# Fitting a nanobody to a bacteriocin's β-strands

A surface built mostly of β-strands poses a double chemical problem: its exposed backbone needs precisely placed hydrogen-bond partners, while its aromatic and aliphatic side chains need a complementary shape. Here that surface belongs to a lactococcin 972 family bacteriocin from *Streptomyces noursei*, and the binder is a nanobody (VHH). Every structure and outcome below is computed by a prediction model, with nothing measured at the bench.

Target: MATFDEGSGPLARVSVGGGTWNYGTSKDGLYKKCYSNYIHTTKKHSASVAIGSKTNKDVKGPDVWANASSTNGWGYKCNAYWGIY

Starting nanobody: EVQLQASGGGLVQAGGSLRLSCAASGSSSRITSAAWYRQSPGKERELVAKSVNGSTSYADSVKGRFTISNDAAKNTVDLQMNSLKPEDTAVYYCNAWLARFTERGGSATYVWGQGTQVTVSS

Numbering is sequential along each chain and follows no antibody scheme. At the start, CDR3 residues R104, G106, A108 and Y110 pair backbone to backbone with target I84, W82, A80 and C78, respectively. Nanobody W97 lies against target Y23, G24, T25 and C78, and nanobody F101 against target V16, W21 and W82. Each step mutates the reference, the best nanobody so far, and is judged against it.

## Step 1: G106S

With G106S in CDR3, predicted binding drops sharply. The glycine pairs with the backbone of target W82, whereas the serine variant cannot be placed reliably on the target. A side chain may crowd this spot or disfavor the required backbone conformation. G106 stays.

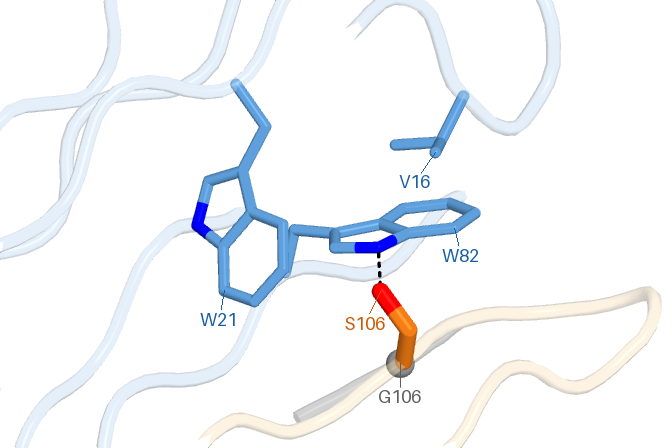
G106S with target V16, W21 and W82; in the close-ups, the old side chain is gray, the new one orange and target residues blue. Here and below, any dashes link polar atoms that lie close in one sampled model; the text counts only contacts that most of the models share.

## Step 2: W97Y

Of the reference and the W97Y variant, the better predicted binder is the reference. In CDR3, tyrosine keeps target Y23 and G24, reaches G9 and P10, and hydrogen-bonds to the P10 and T25 backbones, but gives up packing against T25 and C78. The broader indole is probably worth more than those bonds, and it stays.

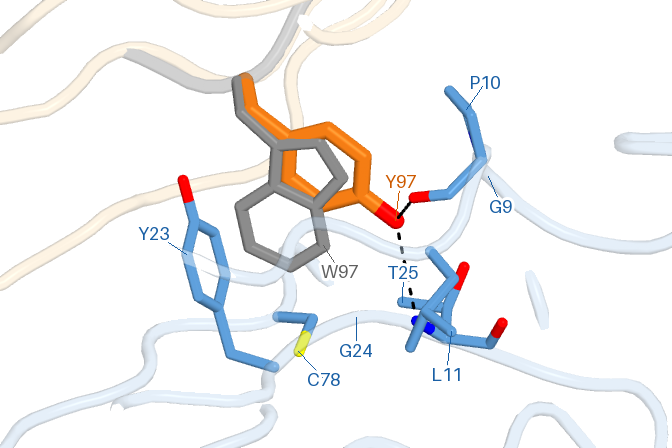
W97Y with target G9, P10, Y23, G24, T25 and C78.

## Step 3: R104L

All told, the R104L variant is predicted to bind much as the reference does. This CDR3 position keeps its backbone bond to target I84 but no longer nestles against it. Elsewhere, nanobody V52 gains target L11, and nanobody N53 bonds to the target's R13 backbone. The charge seems dispensable, but leucine is not adopted.

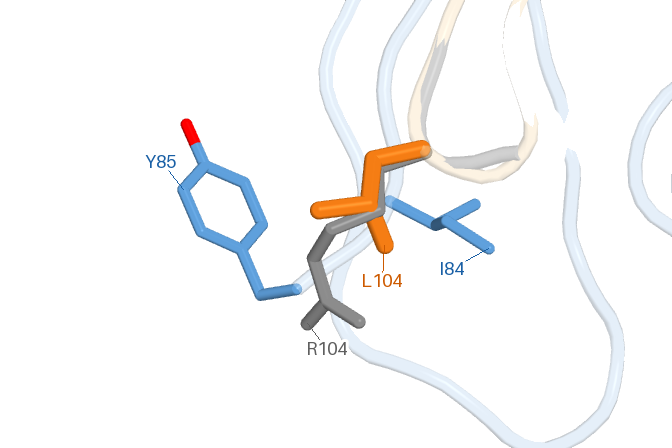
R104L with target I84 and Y85.

## Step 4: S107G

The modelled effect of S107G on binding is neutral. The CDR3 serine rests against target Y81, while glycine only grazes target W21, A80 and Y81. That small side chain apparently contributes little, and the reference stands.

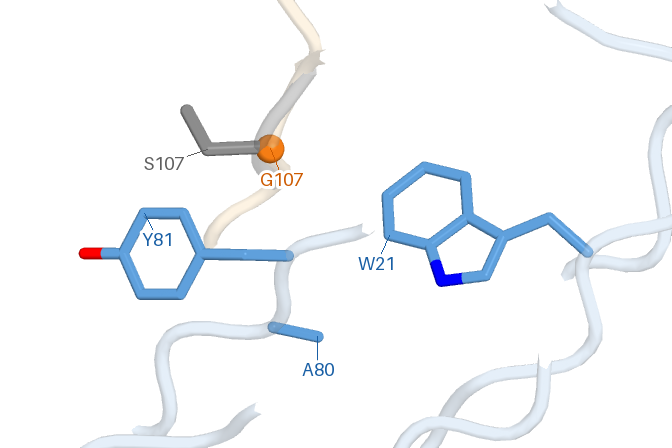
S107G with target W21, A80 and Y81.

## Step 5: S107T

With S107T, binding holds steady in the model. Threonine keeps target Y81 and adds a hydrogen bond to the target's A80 backbone, while nanobody S33 gains one to the backbone of target L11. Such bonds may merely repay the cost of displacing water. Serine stays.

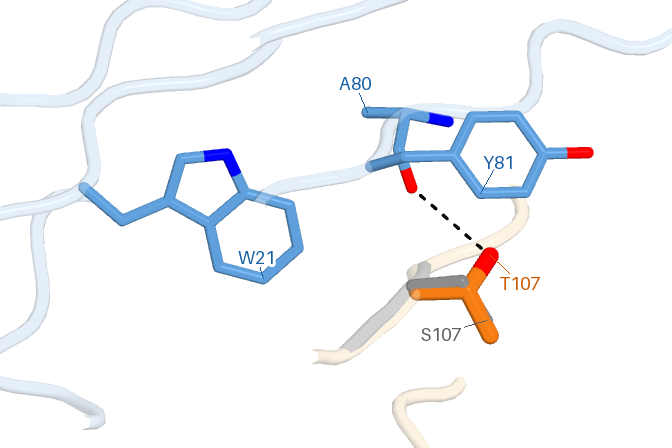
S107T with target W21, A80 and Y81.

## Step 6: E103Y

Between the reference and E103Y, neither is predicted to bind better. Glutamate and tyrosine alike only brush target I84, so this CDR3 side chain looks peripheral. A new bond from nanobody N53 to the target's R13 backbone brings no evident benefit, and the mutation is dropped.

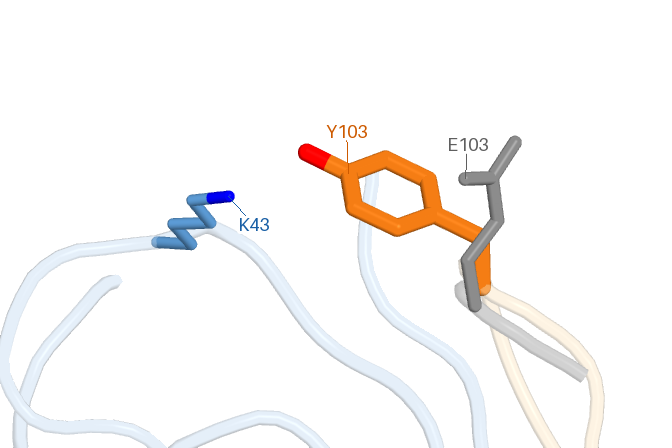
E103Y with target K43.

## Step 7: G106V

Overall, the G106V variant is expected to bind far more weakly. No dependable complex emerges to compare with glycine's pairing to target W82. Valine usually suits strands, which suggests that room or local geometry matters more here than strand propensity. Glycine is retained.

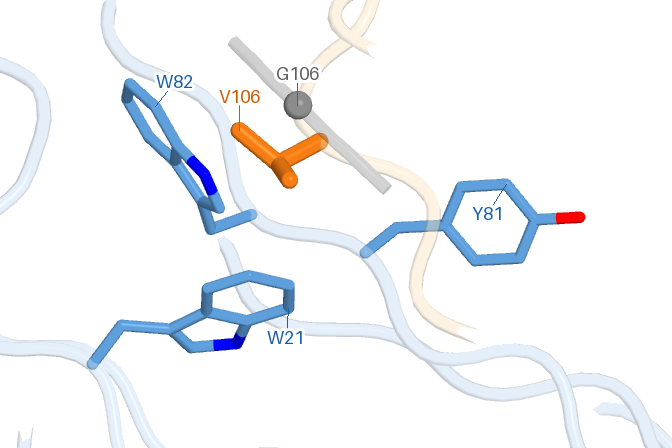
G106V laid onto the earlier design's pose, with target W21, Y81 and W82.

## Step 8: N53Y

The predicted effect of N53Y on binding is favorable. The CDR2 asparagine merely skims target A12, R13 and V14; tyrosine settles onto A12 and V14 and hydrogen-bonds to target Y23. Nanobody T32 loses its own bond to Y23, and nanobody T109 gains target K77. A ring with a polar tip plausibly suits this mixed patch. The variant becomes the reference.

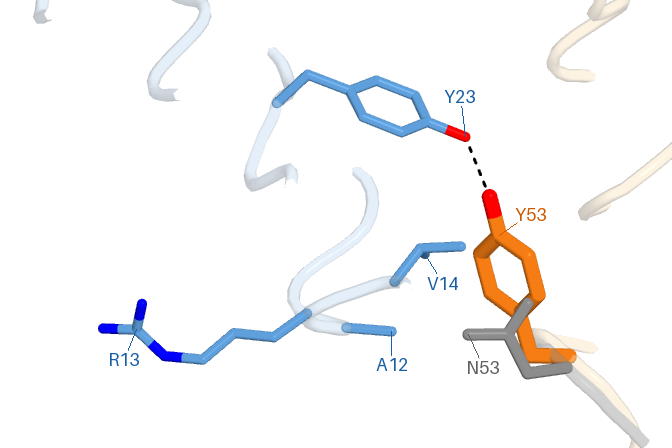
N53Y with target A12, R13, V14 and Y23.

## Step 9: S107I/T109F

With S107I/T109F in CDR3, computed binding is essentially unchanged. Isoleucine meets target Y81 as serine does. Phenylalanine leans on target N79, replacing threonine's hydrogen bond there and its contact with target K77, while nanobody T32 regains its bond to target Y23. These changes may offset one another; neither mutation is kept.

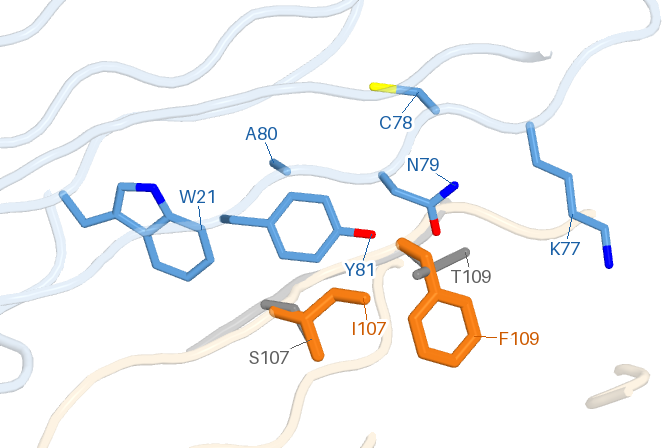
S107I/T109F with target W21, K77, C78, N79, A80 and Y81.

## Step 10: R104W/Y110F

Of the reference and R104W/Y110F, the better predicted binder is the variant. Both CDR3 positions keep their backbone bonds, to target I84 and C78 respectively. Without its hydroxyl, the ring at 110 trades packing and a hydrogen bond at target E6 for contact with target D5, G9 and P10. Neither mutation can be credited alone, and both carry forward.

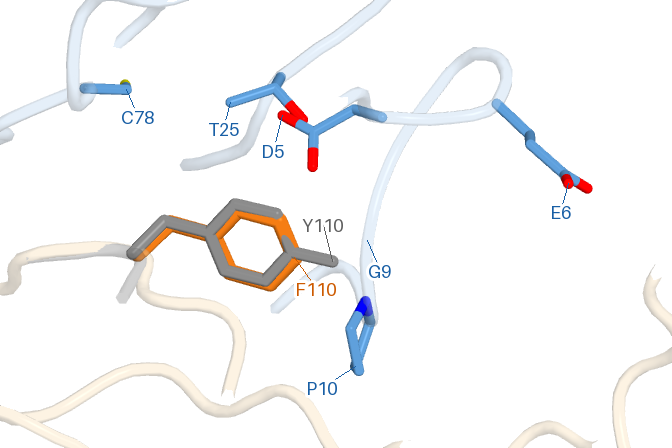
Y110F with target D5, E6, G9, P10, T25 and C78.

## Step 11: G106N

All told, the G106N variant binds far more weakly in the model. Glycine's pairing with target W82 gives way to an uncertain placement. Asparagine can adopt some backbone angles typical of glycine, so the side chain's bulk may be the obstacle. The reference stands.

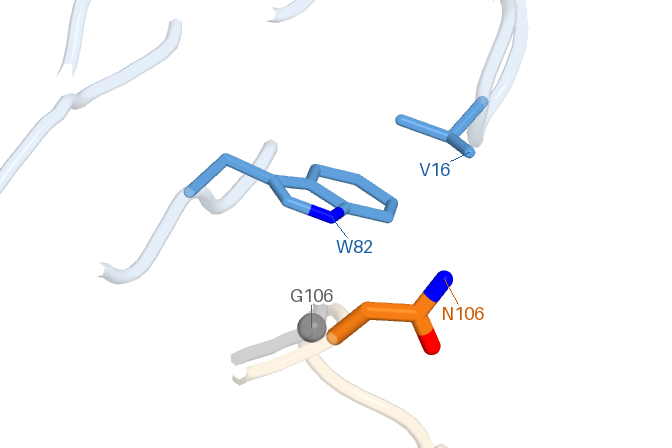
G106N with target V16 and W82.

## Step 12: G106P

The computed effect of G106P on binding is severely detrimental. Proline restricts the backbone and lacks an amide hydrogen, either of which could spoil the pairing glycine makes with target W82. Without a trustworthy structure that remains an inference. Proline is discarded.

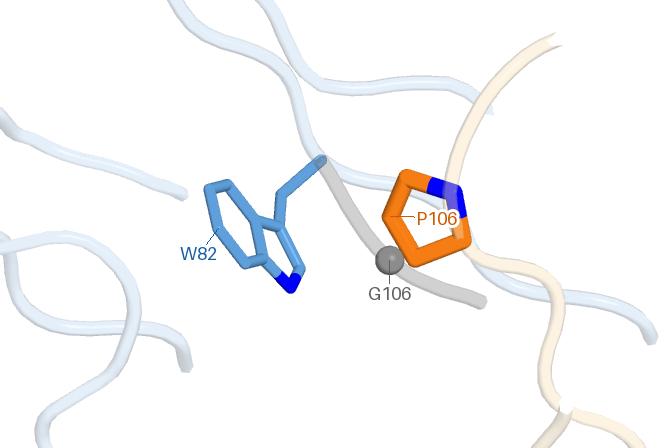
G106P laid onto the earlier design's pose, with target W82.

## Step 13: G106D

With G106D, predicted binding falls steeply, and the model again cannot settle on a complex. A carboxylate beside target W82 could be costly to bury, but uncharged replacements fail too, so the loss of glycine is the simpler explanation. G106 remains.

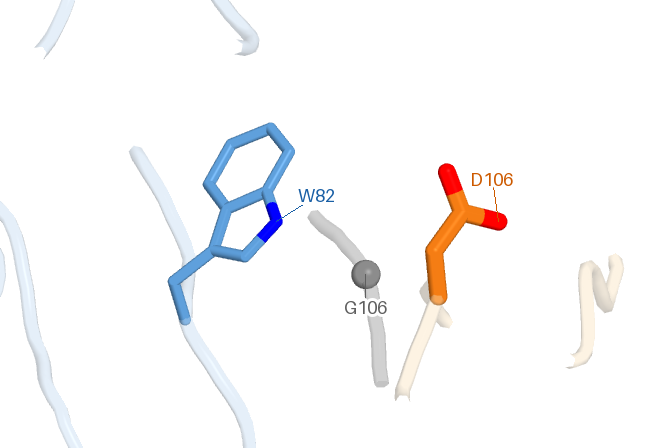
G106D laid onto the earlier design's pose, with target W82.

## Step 14: V52L

Between the reference and V52L, the reference is the stronger predicted binder. The CDR2 valine lightly touches target P10, L11 and A12, and leucine only L11. Nanobody T109 also exchanges target K77 for a bond to the target's C78 backbone. Leucine's shape may fit poorly, though such faint contacts explain little. It is not kept.

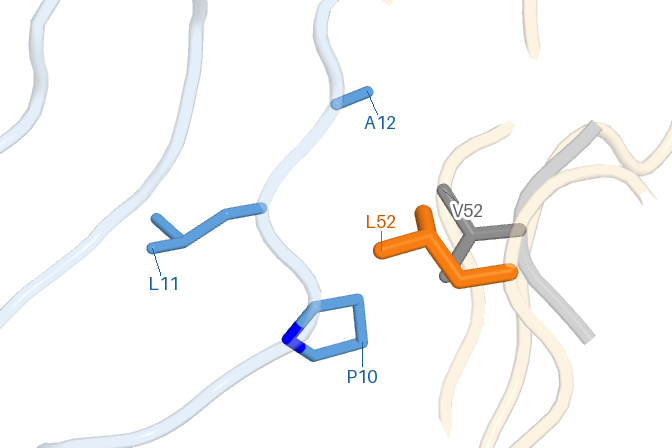
V52L with target P10, L11 and A12.

## Step 15: A108H

Overall, the A108H variant is predicted to bind much more weakly. Histidine preserves the CDR3 alanine's contacts with target W21 and Y23 and its backbone bond to target A80, even adding a hydrogen bond to Y23. Nanobody F101, however, loses target W21, suggesting that the imidazole crowds the aromatic cluster. Alanine stays.

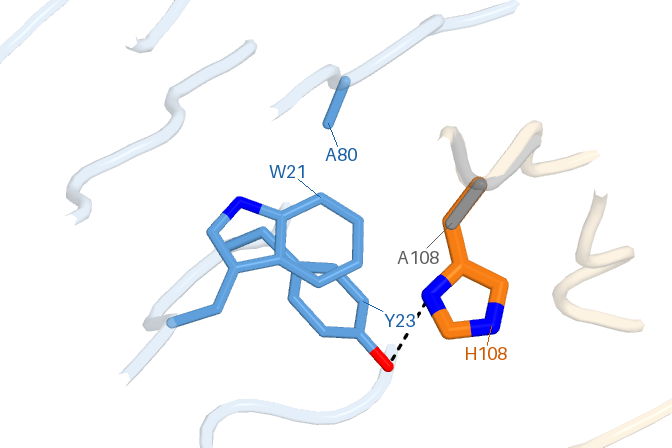
A108H with target W21, Y23 and A80.

## Step 16: F110G

The modelled effect of F110G on binding is favorable. The ring's contacts with target D5, G9 and P10 vanish, but the backbone bond to target C78 survives. Nanobody N95 now reaches target P10, and nanobody V111 target K77. Removing bulk perhaps lets these neighbors settle closer. This variant becomes the reference.

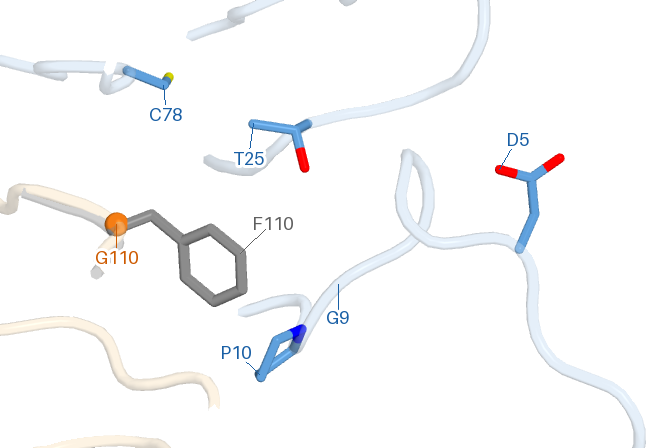
F110G with target D5, G9, P10, T25 and C78.

## Step 17: A59I

With A59I, predicted binding holds steady. Neither residue at this CDR2 position makes lasting contact with the target, so the added hydrophobic surface presumably has nothing to cover. Alanine is retained.

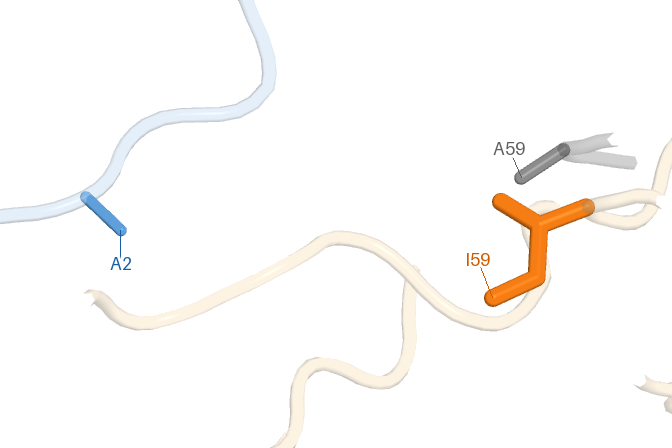
A59I with target A2.

## Step 18: V52F

Of the reference and V52F, the variant is expected to bind better. Valine by now rests on target A12, while phenylalanine spans target S8, A12, R13 and V14. Nanobody K50 gains a bond to the target's G7 backbone and nanobody Y53 closes against target Y23, although nanobody N95 and W97 lose target P10. A flat ring seems to fit where leucine does not, with the caveat that leucine was tested before F110G. V52F carries forward.

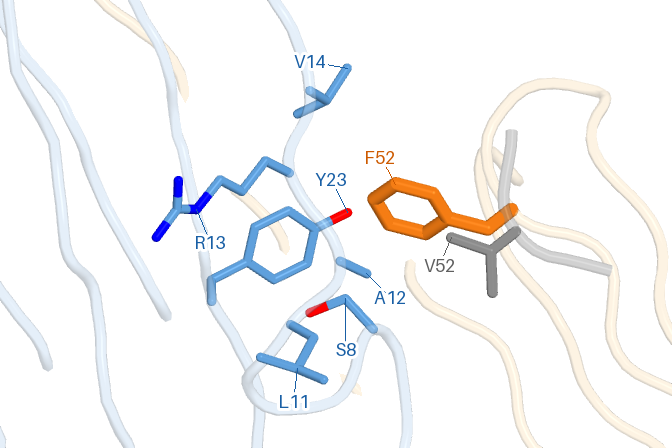
V52F with target S8, L11, A12, R13, V14 and Y23.

## Step 19: T32W

All told, the T32W variant binds more weakly in the model. The CDR1 threonine hardly reaches target Y23; tryptophan covers target V14, V16 and Y23 and hydrogen-bonds to the last. But nanobody Y53 loses both its bond and its packing there, so the two rings probably compete for one patch. Threonine stays.

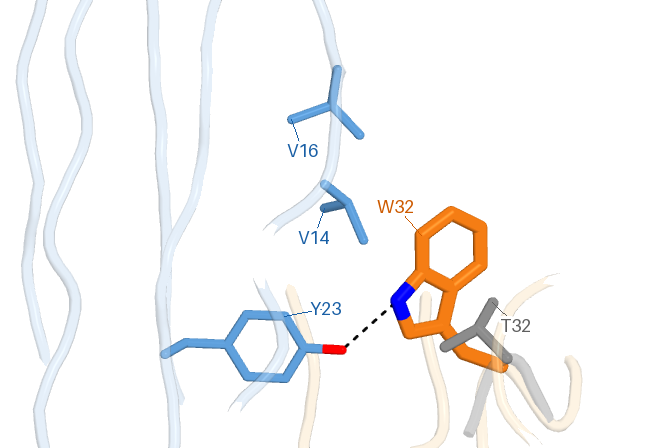
T32W with target V14, V16 and Y23.

## V52F/N53Y/R104W/Y110G

The best design carries V52F/N53Y/R104W/Y110G, with position 110 reaching glycine by way of phenylalanine. It is predicted to bind far better than the start, and its interface is modelled with confidence.

Final nanobody: EVQLQASGGGLVQAGGSLRLSCAASGSSSRITSAAWYRQSPGKERELVAKSFYGSTSYADSVKGRFTISNDAAKNTVDLQMNSLKPEDTAVYYCNAWLARFTEWGGSATGVWGQGTQVTVSS

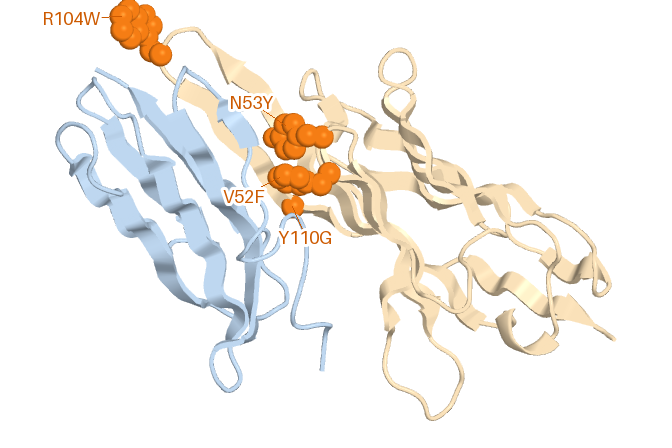
The final complex, with the target pale blue, the nanobody pale orange and side chains that differ from the start as orange spheres.

## What this target wants

The predictions favor a CDR3 whose backbone at 104, 106, 108 and 110 pairs with the target strand from C78 to I84. Along that stretch of the nanobody they prefer glycine at 106, a small alanine at 108 and glycine over a ring at 110. Positions 103, 104 and 107 look tolerant, and W104 has no demonstrated benefit on its own.

Aromatic bulk is favored beside that pairing. Nanobody W97 covers target Y23 to T25 and C78, and nanobody F101, never varied, covers target V16, W21 and W82. In CDR2, F52 spreads over target S8 and A12 to V14, while Y53 offers both a ring and a hydrogen bond to target Y23. Nanobody Y37, W112 and K50, also unvaried, add hydrogen bonds to the target's D5 to G7 loop.

In the nanobody, the predictions argue most strongly against replacing G106 or putting histidine at 108, and also against tyrosine at 97, leucine at 52 and tryptophan at 32. An added contact should always be weighed against the ones it displaces.